Student: The target is a bacterial redoxin domain-containing protein: MFKKVIWTGLLLAFFAVWQFSGCSKKSNEGNSKTAGTSSKQTAGAAKTSANSQTPLNKMKTNPGTEKSVNNAAPENVLSANIKQYMKKLQIQAPIKSVEAMDFTGVNLNGETVKLSDYRGKVVFLNFWATWCPWCVKEMPSMQTLLEKMQKTNGKNFVILAVDAGESKSQVVKWLKDKNLKFDFVLDPKSQINGMYGVRGLPSTYIVRKNGRILGRAVGARDWATEASYKLFEALLKE

The starting nanobody, numbered sequentially, is: QVQLVESGGGLVQAEGSLRLSCLVSGDVPGMGILGWYRQAPGKQREFVARIYYNGKTEYADSVRGRFTISKDNSKKTLYLQMGSLQPEDTAVYYCRLELFDEYWGQGTQVTVSS

A model of the two together, with the target as the first chain:
Amino acid sequence: MFKKVIWTGLLLAFFAVWQFSGCSKKSNEGNSKTAGTSSKQTAGAAKTSANSQTPLNKMKTNPGTEKSVNNAAPENVLSANIKQYMKKLQIQAPIKSVEAMDFTGVNLNGETVKLSDYRGKVVFLNFWATWCPWCVKEMPSMQTLLEKMQKTNGKNFVILAVDAGESKSQVVKWLKDKNLKFDFVLDPKSQINGMYGVRGLPSTYIVRKNGRILGRAVGARDWATEASYKLFEALLKE
Amino acid sequence: QVQLVESGGGLVQAEGSLRLSCLVSGDVPGMGILGWYRQAPGKQREFVARIYYNGKTEYADSVRGRFTISKDNSKKTLYLQMGSLQPEDTAVYYCRLELFDEYWGQGTQVTVSS
Repeated sequence: MFKKVIWTGLLLAFFAVWQFSGCSKKSNEGNSKTAGTSSKQTAGAAKTSANSQTPLNKMKTNPGTEKSVNNAAPENVLSANIKQYMKKLQIQAPIKSVEAMDFTGVNLNGETVKLSDYRGKVVFLNFWATWCPWCVKEMPSMQTLLEKMQKTNGKNFVILAVDAGESKSQVVKWLKDKNLKFDFVLDPKSQINGMYGVRGLPSTYIVRKNGRILGRAVGARDWATEASYKLFEALLKE
Repeated sequence: QVQLVESGGGLVQAEGSLRLSCLVSGDVPGMGILGWYRQAPGKQREFVARIYYNGKTEYADSVRGRFTISKDNSKKTLYLQMGSLQPEDTAVYYCRLELFDEYWGQGTQVTVSS
């Protein structure tokens, strides 16, 4: 139940106030109430985006082909496992596959960083701030995850930590004496936060090697769990 | 919270044109998918058109070539330009936003008289 996860300071009670996607009532989740009717128009389903999976004789690259990439193989069991691990971690998948929006930021060394520079890697895109207690609380488990994934996969797994609305000096001061090996990105004008619709901290987007969004986690998690390790191992093998 | 408000519906004669608008308010990730759906009396709601954040569009076969979906990000407004309207286009038209959740407007009535 997530409304408790909005315990981050009042300022950050975006989610508290928000009830963003469904403050306090797991609207949609519970069941379907979602705008309810939407299910009826399964029309959506009827849009049969399925059409997007009908490639020509000759193999060609289409936006939707990654889902239909393997006609000769059984349905990907890893996809089922990924869904299971996402459920255990309360990571919400987008209704349709979408690409992560590219952005340009500056790291703590003043160097330009673009999300598109990480194509080919699994990116743990984390939105945080030094004043956010739940952000800080989850960071040790994020570091554990990072070390475990990088032990066998090197820099193909990265944590890209976007700091919400703070100056370089605030972030550097806070990082003193911390052993965090994240790739930090400054967002002092909250532009990247705004692009990603981040309404509460922490929020994490998981970006696959091909740059598409796997899902979003709102609120803190323990990332040092078997479900988490299995999830990211599966993404790294894609 | 995200809200969607449609406008621009009305009564129009066959072969006429109409432009629907949908104002999107609230904190919306830029990669959200916007679309139009419609529901005729006694029918299930059906897909009409959608537009992705990168500008790609998709249309139902029944409207391809007659309707054009577009958006203006600075005005947070989604549009549906409907041309060559026929009586079977009569329906309540709904704006939809989807990404992690889905949101619907309350709809705007379009009536095409013969």

Tutor: Every structure and binding outcome here is predicted; none is measured.

Student: What is the expected outcome of Y53H/D101E in the binder?

Tutor: Probably improved binding. In CDR2, histidine keeps tyrosine's contact with target M101 and adds a hydrogen bond to target E99's backbone. In CDR3, E101 gives up aspartate's hydrogen bond to target Q92, but escapes the like charge of target E29. The pose shifts, pairing binder R96 with target E66. Either substitution could be responsible, and both enter the parent, our running best.

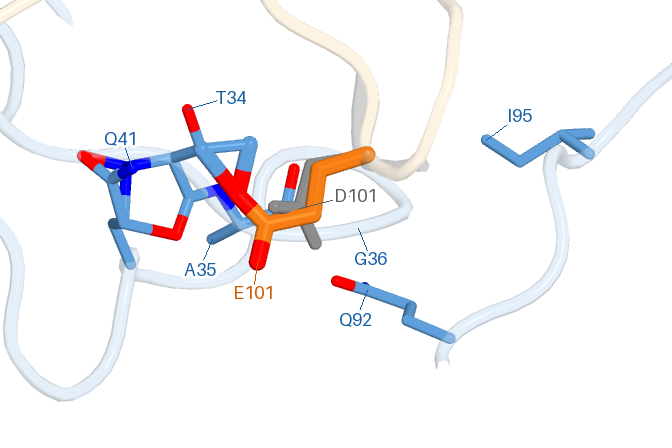
D101E near target Q92 and I95, old binder overlaid on the new pose, with the old side chain gray, the new orange and target residues blue. Here and below, any dashes link polar atoms that lie close in one sampled model; the description keeps to bonds found in a majority of the models.

Student: Is P29S/R50F expected to increase affinity?

Tutor: No real change is expected. In CDR1, serine adds a hydrogen bond to target M195's backbone. In CDR2, phenylalanine rests against target K96, where arginine brought a like charge. Binder E101 gains a salt bridge to target R216, while binder D27 loses one to target R199. The gains and losses may cancel, and the parent stays.

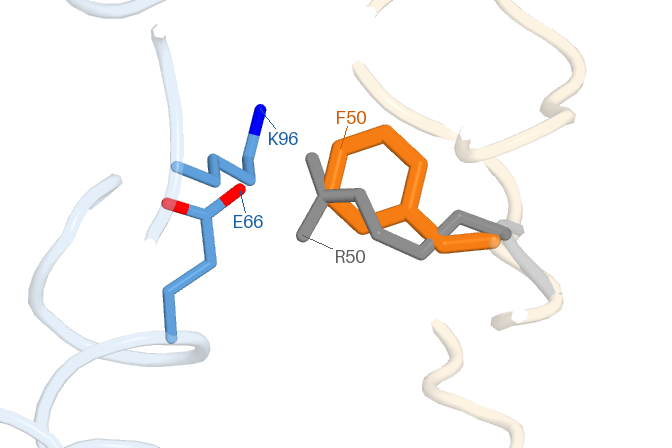
R50F near target E66 and K96, old binder overlaid on the new pose.

Student: Is G26Y/F100S likely to strengthen binding?

Tutor: No, it probably weakens it greatly, and no reliable pose emerges. Binder G26 has no lasting contact, but F100 in CDR3 nestles among target Q92, A93, P94, Y205, G215 and R216. Small, polar serine cannot cover that surface, which I suspect matters most.

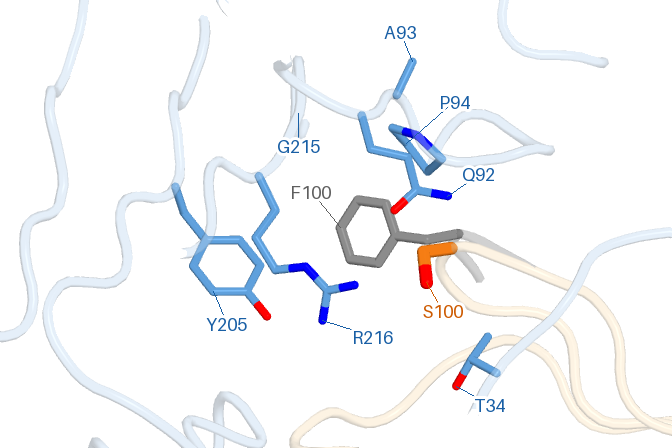
F100S overlaid on the parent's pose, near target P94, Y205 and R216.

Student: Does V28I/Y52R make it bind better?

Tutor: Yes, predicted binding goes up. Binder V28 only grazes target G197, and isoleucine finds no regular partner. In CDR2, Y52 lies against target A73, whereas arginine, a long, flexible donor, hydrogen-bonds to target S97's backbone. That bond is a plausible cause, though not isolated. Both substitutions join the parent.

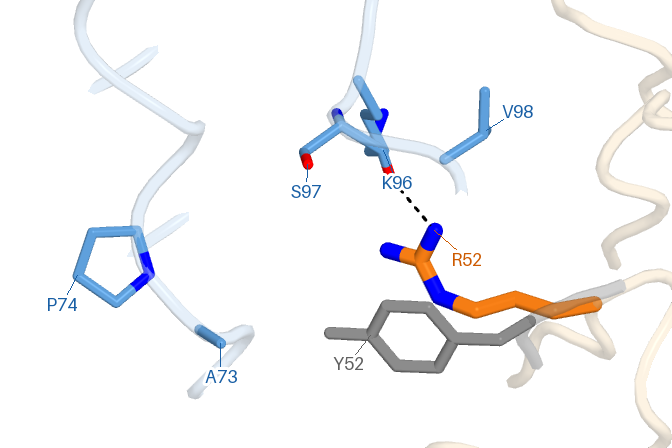
Y52R near target A73, K96 and S97.

Student: Tell me whether F100I/E101T affects binding.

Tutor: It seems to: predicted binding weakens sharply, with no trustworthy pose. Isoleucine is hydrophobic but lacks phenylalanine's broad, flat face. In this parent, E101 hydrogen-bonds to target Q92 and forms a salt bridge with target R216, which neutral threonine cannot do. Either loss could matter.

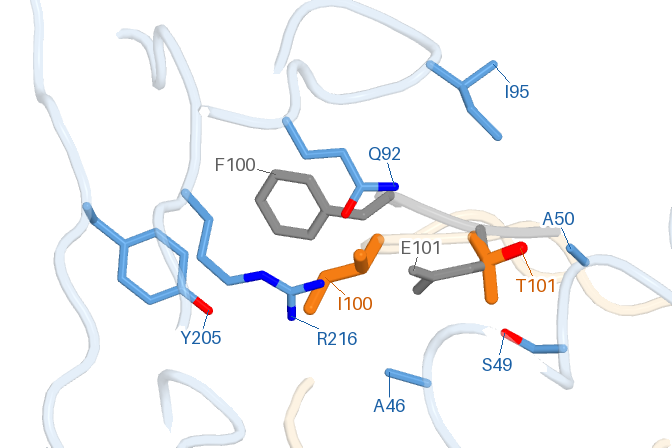
F100I/E101T overlaid on the parent's pose, near target Q92, Y205 and R216.

Student: Does H53F/E101Y tend to improve or spoil binding?

Tutor: It tends to spoil it, by prediction. Phenylalanine touches target E99 and M101, but its ring cannot make histidine's hydrogen bond. Tyrosine still bonds to target Q92 but forfeits the R216 salt bridge. Binder M31 also loses contact with target A100, Y205 and I213. Aromatic packing seems a poor trade for these polar links.

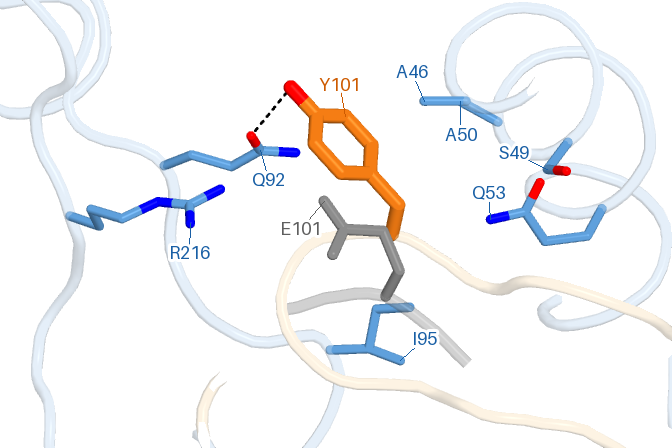
E101Y near target Q92, I95 and R216.

Student: What outcome is expected for Y59W/L99I?

Tutor: Probably much diminished binding. Binder position 59 only brushes the target with either ring. In CDR3, isoleucine retains leucine's backbone hydrogen bond with target I95 but loses the packing on target V98. Branching nearer the backbone may fit poorly, although these contacts hardly explain so large a drop.

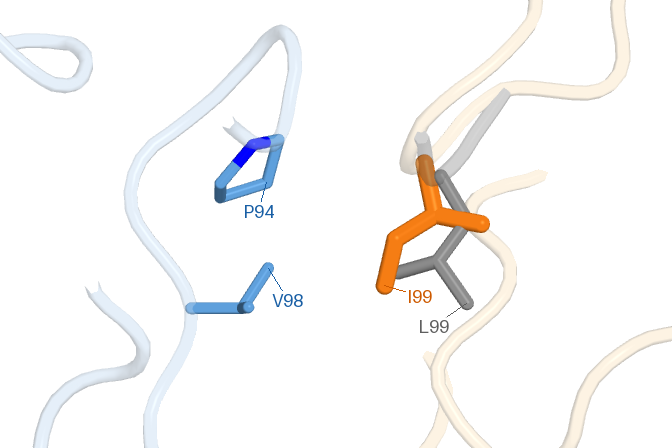
L99I near target P94 and V98, old binder overlaid on the new pose.

Student: Is G30S/H53Y expected to raise affinity?

Tutor: No, a decrease is expected. In CDR1, serine keeps glycine's backbone bond with target M195 and adds contact with target M101. Tyrosine also touches that methionine, but drops histidine's bond to target E99. Both variants replacing H53 lose that bond and fare worse, which suggests it matters, though each carries a second substitution.

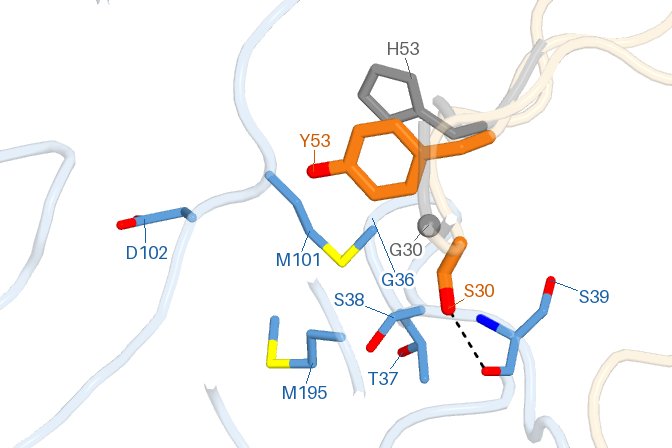
G30S/H53Y near target M101 and M195, old binder overlaid on the new pose.

Student: Is R96I likely to strengthen binding?

Tutor: No, it is probably neutral. Binder R96 in CDR3 sits near the like charge of target K96; isoleucine removes that but makes no lasting contact. As the pose shifts, binder E102 gains packing on target I95, while binder M31 again loses target A100, Y205 and I213. Any relief may be offset, and the parent keeps arginine.

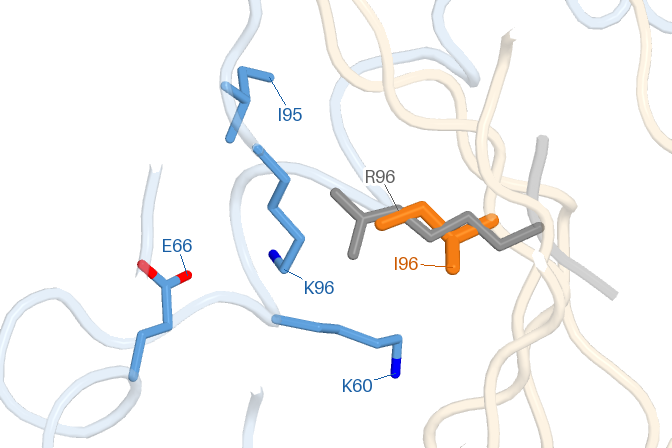
R96I near target E66, I95 and K96.

Student: Does R52P make it bind better?

Tutor: No, it is predicted to bind far worse. Proline cannot donate arginine's hydrogen bond to target S97 and loses steady contact altogether. Binder Y37 also loses its bond to target E66. This substitution stands alone, so position 52 matters, but proline may distort CDR2 as well as remove a bond.

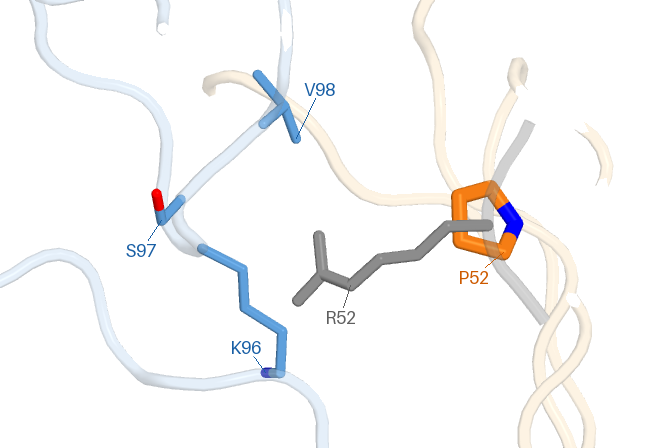
R52P near target K96, S97 and V98.

Student: Tell me whether D27A/F100Y affects binding.

Tutor: It seems to: predicted binding weakens severely, leaving no dependable pose. Alanine removes the charge behind binder D27's salt bridge to target R199. Tyrosine keeps the ring at 100, but its hydroxyl may crowd the site around target Y205 and G215. I cannot separate the two effects.

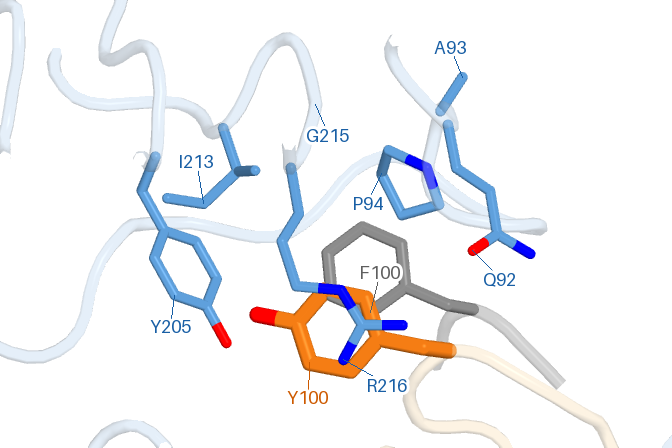
F100Y overlaid on the parent's pose, near target Y205, G215 and R216.

Student: Does L99P/E102G tend to improve or spoil binding?

Tutor: The prediction is that it spoils it badly, with no credible pose. Binder L99 pairs its backbone with target I95 and leans on target V98; proline lacks a backbone NH and restricts the loop's shape. Glycine removes the side chain with which E102 touches target K60. Together they may disrupt CDR3.

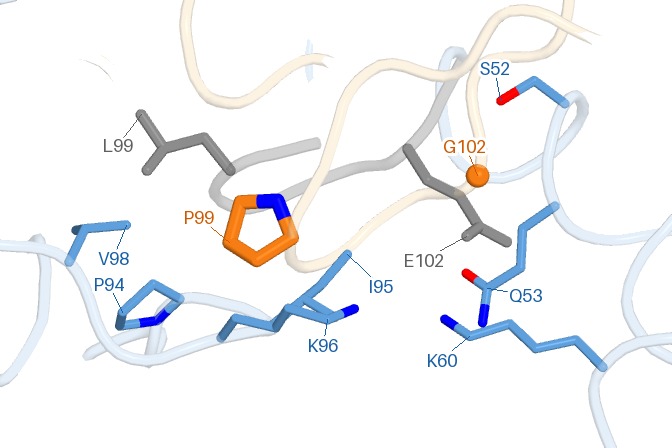
L99P/E102G overlaid on the parent's pose, near target K60, I95 and V98.

Student: What is the expected outcome of P29N?

Tutor: Probably improved binding. In this parent, binder P29 only skims target M195. Asparagine lies against target Y196 and G197, and hydrogen-bonds to Y196's backbone and to target Y205. Its amide can both donate and accept, which seems to suit this patch. Serine's different bond here came with no net gain, though alongside R50F in an earlier parent. P29N is carried forward.

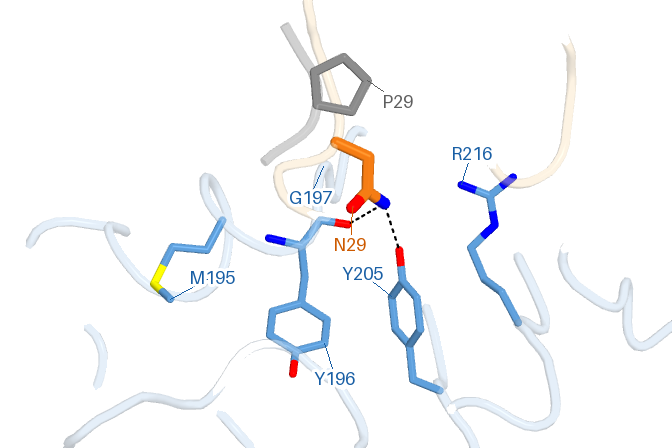
P29N near target Y196, G197 and Y205.

Student: Is I28A/Y103E expected to increase affinity?

Tutor: No, a decrease is expected, along with a different pose. Binder I28 just grazes target G194, and alanine loses even that. Neither residue at binder position 103 holds a contact. The contacts don't explain this result; the larger side chains may support the loops.

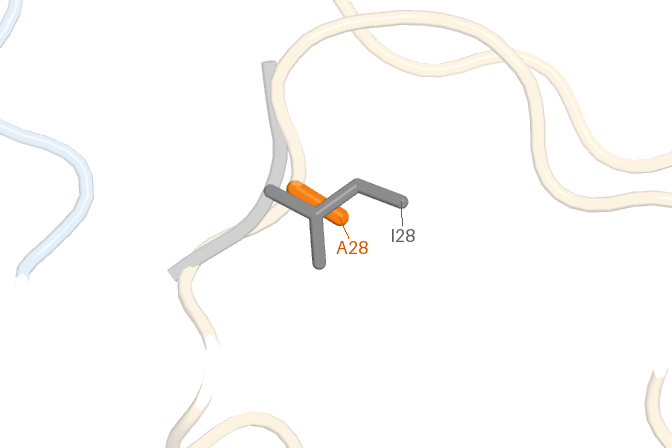
I28A, old binder overlaid on the new pose, with no target residue close enough to draw.

Student: Which design is best overall?

Tutor: The one carrying V28I/P29N/Y52R/Y53H/D101E, predicted to bind far better than the start, with a confidently modelled interface: QVQLVESGGGLVQAEGSLRLSCLVSGDINGMGILGWYRQAPGKQREFVARIRHNGKTEYADSVRGRFTISKDNSKKTLYLQMGSLQPEDTAVYYCRLELFEEYWGQGTQVTVSS

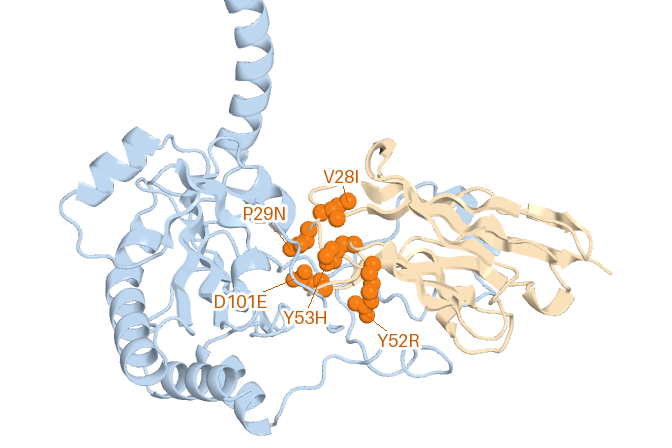
The final complex, target pale blue and binder pale orange, with side chains that differ from the start as orange spheres.

Student: What does this target want from a binder?

Tutor: The predictions favor a hydrophobic core with hydrogen bonds to the target's loop backbones. In CDR3, that means phenylalanine at 100 against target P94, Y205 and R216, and leucine at 99 along target I95 and V98. Glutamates at 98 and 101 pair with target K96 and R216.

In CDR1, they favor asparagine at 29 for target Y196 and Y205. The best design also keeps D27 by target R199, G30 by target M195, and M31 against target M101, Y196 and I213. In CDR2, they favor hydrogen-bonding side chains: arginine at 52 for target S97 and histidine at 53 for target E99.

They disfavor proline at 52 and, with the caveat that these substitutions came in pairs, replacing F100, L99 or H53, even with similar residues. Removing positive charge near target K96 brings no predicted net gain.